# Designing a minibinder against an Acidobacteriaceae putative kinase

This site on a putative kinase from Acidobacteriaceae poses a mixed chemical problem. A strand edge offers backbone hydrogen bonds, while the neighbouring helix carries both hydrophobic and charged side chains. A binder has to meet these different surfaces with a single fold.

Target sequence: MTVWVILAGLPGTGKSTLARALANRLGGAILDKDRVRQALFPGPLTDYTREQDDLCMRAIFHAAAYLTRNARAEFVFLDGRTYSRREQIDEAVSAAELAGAAWKILHVVCADSVAEQRLARLDAENPARNRNAALYREIKARFEEILLPHMVVDTTGGVDGFAVDAIVDELSKGR

Starting binder, 77 residues: MELDEIERRGMTAAEALALIIDILSAEGENLTLRPNYYPDPDSNTLVPAVYVESGSGTRYEVRQRPDDDTAIVRVLN

Predicted complex (target, then binder):
Amino acid sequence: MTVWVILAGLPGTGKSTLARALANRLGGAILDKDRVRQALFPGPLTDYTREQDDLCMRAIFHAAAYLTRNARAEFVFLDGRTYSRREQIDEAVSAAELAGAAWKILHVVCADSVAEQRLARLDAENPARNRNAALYREIKARFEEILLPHMVVDTTGGVDGFAVDAIVDELSKGR
Amino acid sequence: MELDEIERRGMTAAEALALIIDILSAEGENLTLRPNYYPDPDSNTLVPAVYVESGSGTRYEVRQRPDDDTAIVRVLN
């Protein structure tokens, strides 16, 4: 049975880095909203609207369901959305359950200053993505408490090898 | 307490942390894992650690011994 790993958290908290570390140990697919957006809406067609976001997420859920129903992956990592609203988490969980998958939620956090420093570096490298400290603060002000069972992973000090190994073990019990 | 079992078995830090997660999750709480480095005065080095928090505070510190990856577990009250 496939496990969908929902990576929730503010921009700059290290969700993608954690997803890669987990997938390196577990295998499976990382379905990255930012990559999907660039594929579906290349170059100047990207506008970062909620409508594009929803289209990307629908495509991701369909692909994850395909992988699940056909037993093509043991793990699917849903990366790139903040899941700042309960509706977003509920949607992902419902999609997983309809596909016959188990699900786990990892809430990735770090110190604000660390996230903002990471975003300042990313913004300097690609300003068109508009991922900066102002966006971080806006989303944080609206971030709703996650009510479903989840694990919080604080990446302020980085994520070391045995912490990742323990998370791998916890995710494997979901199968 | 499961801590005596961890020390008798000579568990790795990853195994000890996984067991702590299981015990606390069975209590129904959402956990925070906070990896960091512990400045070890005996070896004068930074060693990897994970702090495990529950709703009321930090409950455990798990450190990895550099020589053999076995755990040192400290209960935090």
């Amino acid at each position: 049975m496939t496990v969908w790993v929902i990576l929730a958290g503010l921009p700059g908290t290290g969700k993608s880095t954690l997803a890669r570390a987990l997938a390196n140990r577990l295998g499976g697919a990382i379905l990255d909203k930012d990559r999907v957006r660039q594929a579906l809406f290349p170059g100047p067609l990207t506008d970062y609207t909620r409508e594009q976001d929803d289209l990307c997420m629908r495509a991701i859920f369909h692909a994850a369901a395909y992988l699940t129903r056909n037993a093509r992956a043991e793990f699917v990592f849903l990366d790139g959305r903040t899941y700042s609203r309960r509706e977003q988490i509920d949607e992902a969980v419902s999609a997983a359950e309809l596909a016959g998958a188990a699900w786990k939620i990892l809430h990735v956090v770090c110190a604000d200053s660390v996230a903002e420093q990471r975003l300042a570096r990313l913004d300097a490298e690609n300003p068109a993505r508009n991922r900066n400290a102002a966006l971080y603060r806006e989303i944080k002000a609206r971030f709703e408490e996650i009510l479903l069972p989840h694990m919080v992973v604080d990446t302020t000090g980085g994520v070391d090898g045995f912490a990742v190994d323990a998370i791998v073990d916890e995710l494997s019990k979901g199968r | 307490m499961e801590l005596d079992e961890i020390e008798r078995r000579g568990m790795t830090a990853a195994e000890a942390l996984a067991l702590i997660i299981d015990i606390l999750s069975a209590e129904g709480e959402n956990l925070t894992l906070r990896p960091n480095y512990y400045p070890d005065p005996d070896s004068n080095t930074l060693v990897p650690a994970v702090y495990v928090e529950s709703g009321s505070g930090t409950r455990y510190e798990v450190r990895q011994r550099p020589d053999d990856d076995t755990a040192i577990v400290r209960v935090l009250n």

All structures and binding outcomes here come from computation, and none has been measured. In the starting model, the binder's first strand pairs with the target strand at V152 and D154, while its second helix and its sheet gather around the target helix bearing F162. Each mutant is made from the incumbent, the best design so far.

Mutant 1. L33→D changes a first-strand leucine that rests against target M151 and I167 and makes backbone hydrogen bonds with V152 and D154. The call is that predicted binding is sharply down. No reliable bound structure emerges, probably because burying a carboxylate among hydrophobic side chains costs it its water without supplying a partner.

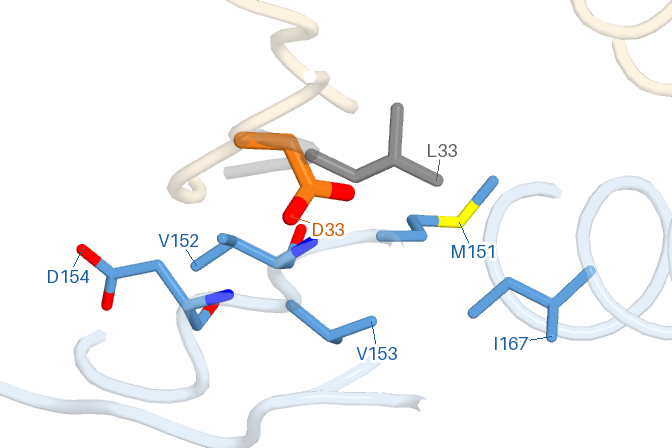
Binder L33→D, overlaid on the earlier pose near target M151, V152, D154 and I167, with the old side chain gray, the new one orange and target residues blue. In every panel, a dashed line is a polar contact in that particular model; the text goes by what most predictions agree on, which may be fewer bonds.

Mutant 2. I21→V shortens a second-helix residue that touches target M151. In this mutant, the modelled bond with the target is far weaker than in the incumbent. The binder cannot be placed with confidence. Valine may fall short of M151, and it is also somewhat less suited to a helix.

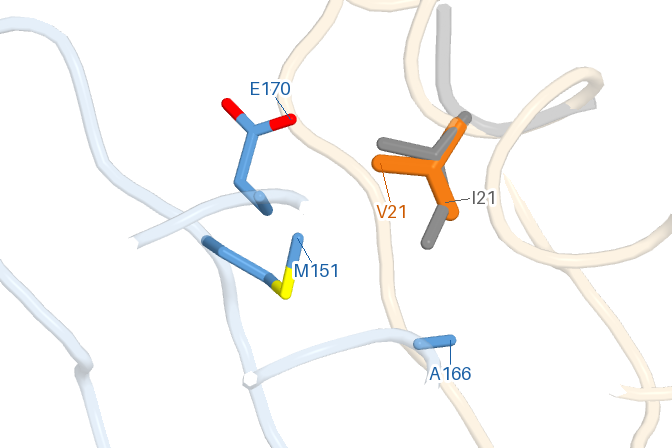
Binder I21→V with target M151, A166 and E170.

Mutant 3. L33→F puts an aromatic ring in place of the leucine lying against target M151 and I167. Were the binder to take it on, the expected result would be a large loss of binding. The pose is uncertain, but hydrophobicity alone seems insufficient: a broad, rigid ring may not fit beside the paired strands.

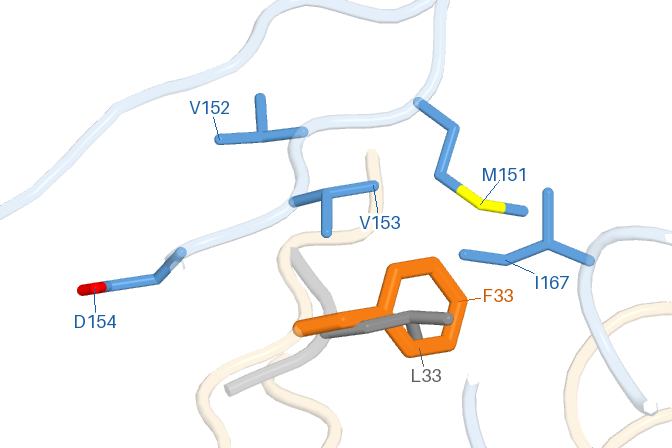
Binder L33→F, overlaid on the earlier pose near target M151, V152, D154 and I167.

Mutant 4. A13→V enlarges a second-helix alanine in contact with target F162. Relative to the incumbent, it greatly weakens the predicted association. There is no dependable pose to inspect. Valine branches close to the backbone, which could crowd the target's ring or unsettle the binder's helix.

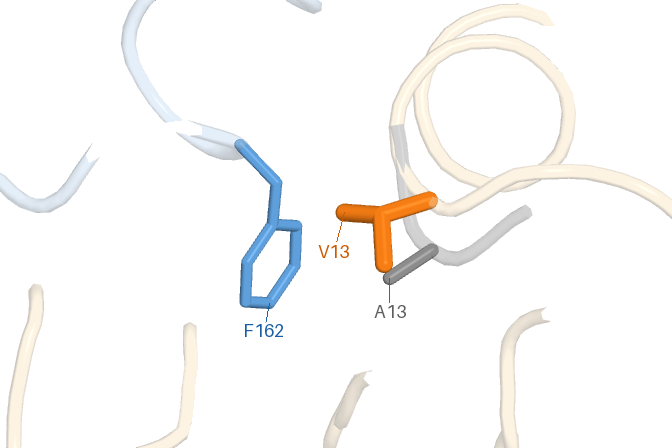
Binder A13→V, overlaid on the earlier pose beside target F162.

Mutant 5. A18→H replaces a second-helix alanine that touches target D169. Here the computed call is that binding is down. Histidine keeps that contact and adds a hydrogen bond to D169, but binder I21 loses target M151 and binder L33 loses target I167. The larger residue may shift the binder, trading hydrophobic packing for a less valuable polar bond.

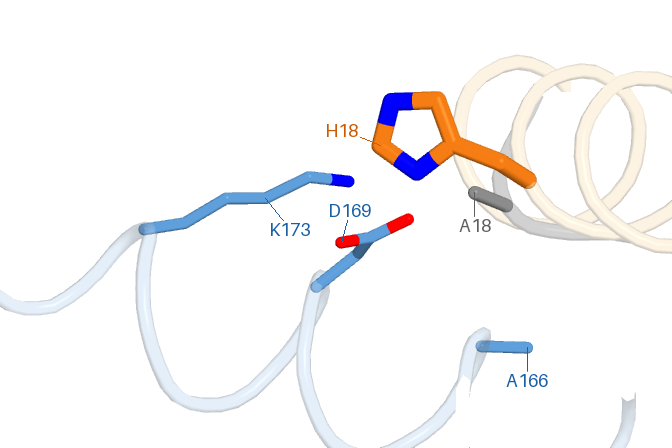
Binder A18→H with target A166, D169 and K173.

Mutant 6. L33→K brings a positive charge to where leucine meets target M151 and I167. This mutant is predicted to hold the target far more weakly than the incumbent does, and its placement is unresolved. With aspartate, phenylalanine and lysine all faring badly, the position appears to need both a nonpolar side chain and the appropriate shape.

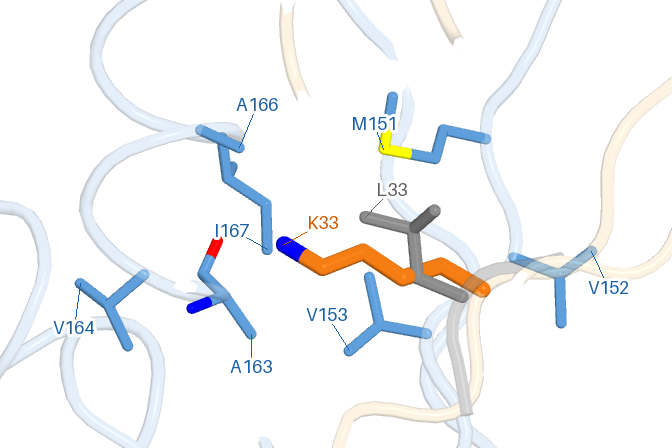
Binder L33→K, overlaid on the earlier pose near target M151, V153, A163 and I167.

Mutant 7. A13→F, L17→F and L33→F arrive together. Binder A13 touches target F162, its helix neighbour L17 touches F162 and A166, and L33 touches M151 and I167. Adopting all three would bring a large loss of predicted binding. No trustworthy pose results, and overcrowding is plausible. L33→F is damaging by itself, so the other two mutations cannot be judged.

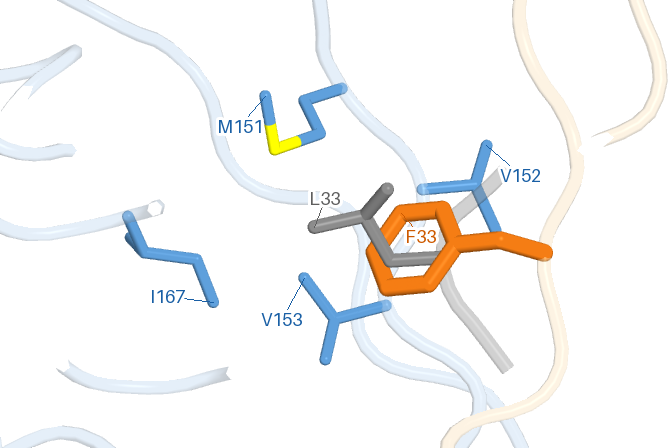
Binder L33→F in the triple mutant, overlaid on the earlier pose near target M151, V152, V153 and I167.

Mutant 8. T45→I makes a second-strand position hydrophobic, where the threonine has no lasting contact with the target. Relative to the incumbent, it strengthens the modelled association, and it is carried forward. Isoleucine makes no steady contact either, and binder P35 loses its contact with target V159. The contacts do not explain the gain, though isoleucine may support the binder's own sheet.

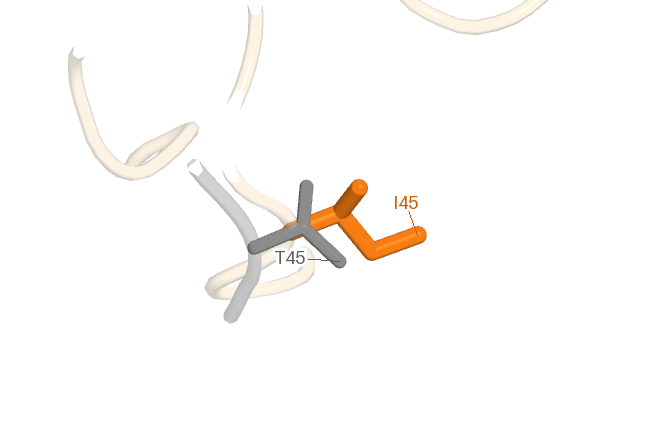
Binder T45→I, with no target residue near enough to draw.

Mutant 9. E2→T removes a charge from the binder's N-terminal loop, at a position with no persistent target contact. The prediction is that binding is down. Threonine also stays off the target, yet binder L33 and Q64 lose their contacts with target I167 and F162, respectively. The incumbent's hydrogen bond from Y37 to target D160 goes too. Any effect seems indirect, by an unclear route.

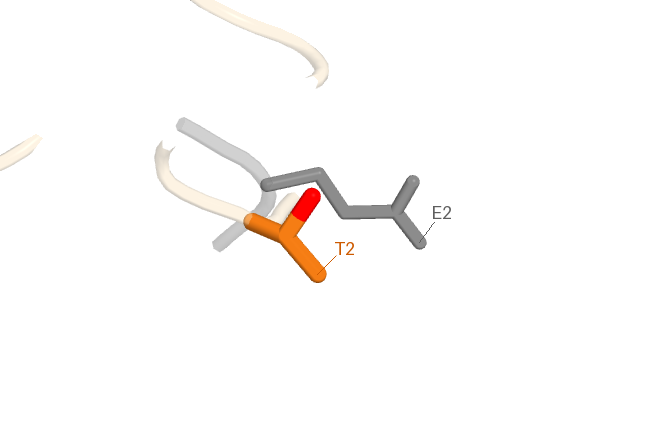
Binder E2→T, with no target residue in drawing range.

Mutant 10. E61→Q neutralizes a third-strand glutamate that does not steadily touch the target. In this mutant, the computed bond is weaker than in the incumbent. Glutamine gains no contact, binder Y37 loses its hydrogen bond to target D160, and binder P48 and Q64 come away from target F162. The charge may help hold the sheet in its binding shape.

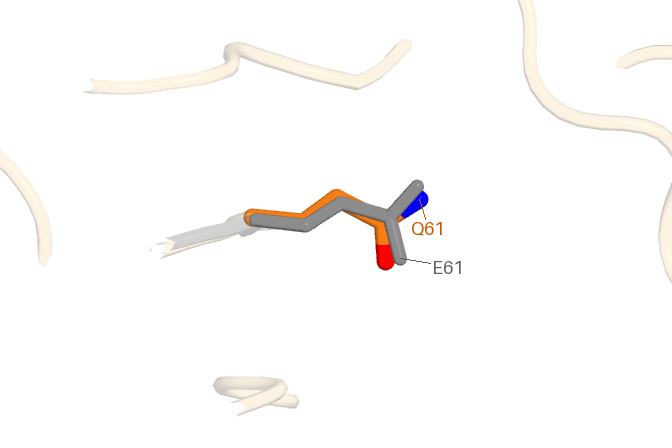
Binder E61→Q, with no target residue close enough to show.

Mutant 11. L17→N puts a polar amide where the second helix meets target F162 and A166. Were the binder to adopt it, a large loss of binding would be expected. The model finds no convincing pose. Asparagine probably strips hydrophobic cover from F162, and it is a poorer helix former than leucine.

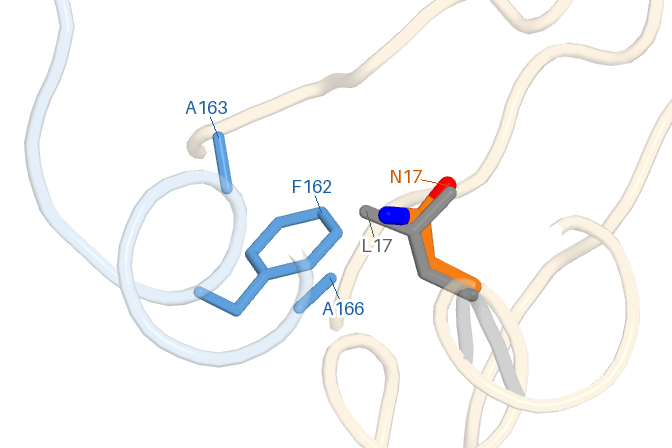
Binder L17→N, overlaid on the earlier pose near target F162, A163 and A166.

Mutant 12. A13→P and L24→Y in the second helix come with V75→I in the fourth strand. Of the old residues, only A13 consistently touches the target, at F162. Relative to the incumbent, the set strengthens the predicted association, and all three are kept. P13 still lies against F162, Y24 and I75 make no steady target contact, and binder Q64 loses F162, so that contact looks dispensable. Proline's compact ring may suit the aromatic surface where valine does not, but no single mutation can be credited.

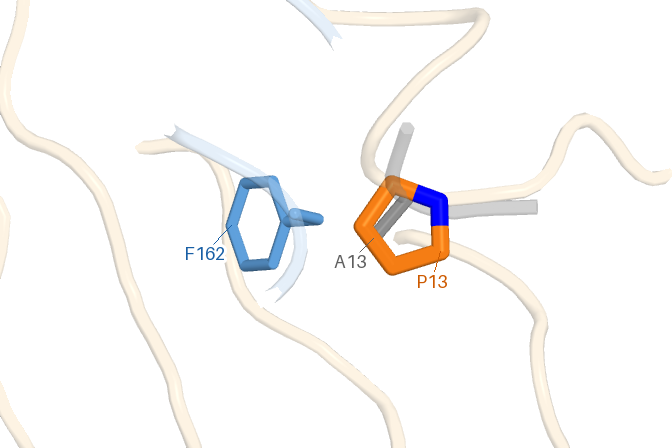
Binder A13→P beside target F162.

Mutant 13. A49→V enlarges a second-strand alanine that only grazes target F162. The call is that modelled binding is up, and this mutant becomes the incumbent. Valine also just brushes F162, so the contacts offer no clear explanation. Its preference for strands may steady the flanking binder residues P48 and V50, which both meet that ring.

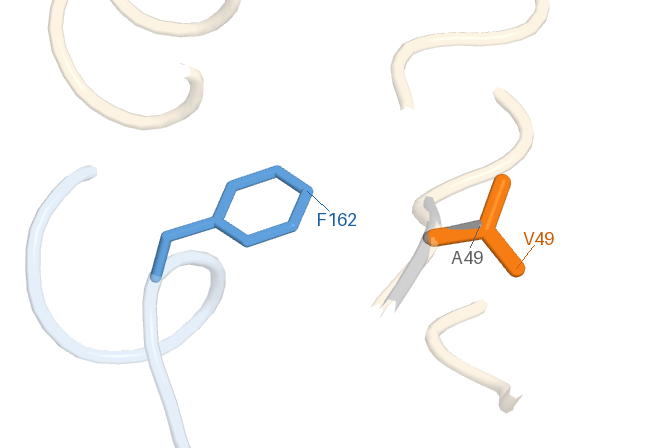
Binder A49→V beside target F162.

Mutant 14. N36→P alters a first-strand residue in marginal contact with target G157. The mutant's predicted bond with the target is far weaker than the incumbent's, and no reliable pose is found. Proline lacks a backbone NH and restricts the chain, so a second one directly after binder P35 may distort the pairing strand.

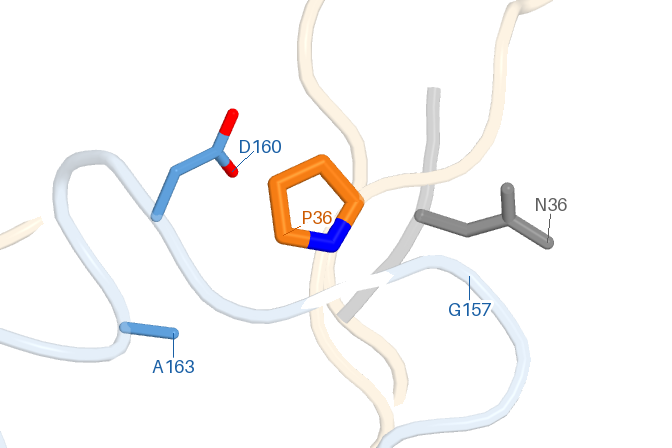
Binder N36→P with target G157, D160 and A163.

Mutant 15. S25→R lengthens a second-helix residue that scarcely reaches target E170. Taking it on would leave predicted binding about the same, so the incumbent stays. Arginine lies against E170 and forms a salt bridge with it, and binder I21 gains contact with target A166. However, the arginine also sits near target K173, and that repulsion, with the cost of ordering a long side chain, may cancel the benefit.

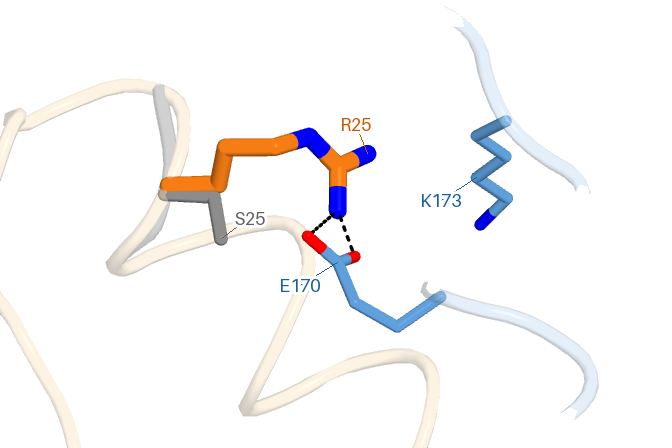
Binder S25→R with target E170 and K173.

The best design carries A13→P, L24→Y, T45→I, A49→V and V75→I. It is predicted to bind far better than the starting binder, and its interface is modelled with confidence.

Final sequence: MELDEIERRGMTPAEALALIIDIYSAEGENLTLRPNYYPDPDSNILVPVVYVESGSGTRYEVRQRPDDDTAIVRILN

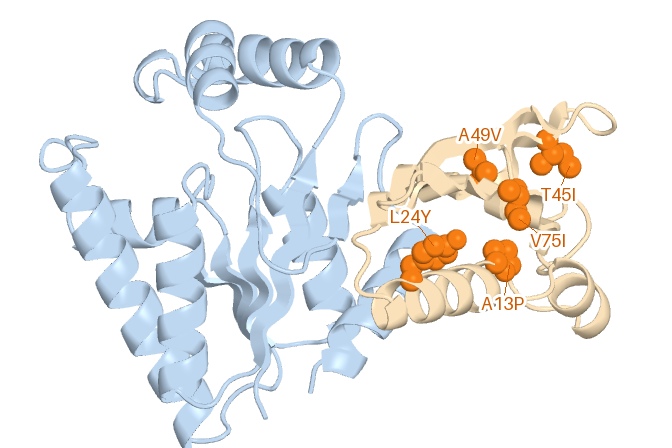
The whole final complex, with the target pale blue, the binder pale orange and side chains that differ from the start as orange spheres.

The predictions favor a binder that pairs with the target strand and keeps well-fitted hydrophobic side chains beside it. The backbones of binder L31 and L33 bond to target V152 and D154. Leucine is preferred at binder position 33, against target M151 and I167, and isoleucine at 21, against M151. Target F162 is surrounded by aliphatic residues: binder P13, L17, P48, V50 and V62. Polar contacts, not tested directly, complete the interface: binder N30 and Y37 hydrogen-bond to target H150 and D160, and binder R34 and D22 form salt bridges with target D154 and K173.

Outside those contacts, the predictions favor branched hydrophobic residues at binder strand positions 45 and 49, and keeping the glutamates at 2 and 61. They disfavor charge or an aromatic ring at 33, a polar amide at 17, valine at 13 or 21, and proline at 36. The new polar bonds from positions 18 and 25 to the target helix bring no predicted gain, so preserving hydrophobic fit and strand pairing comes first.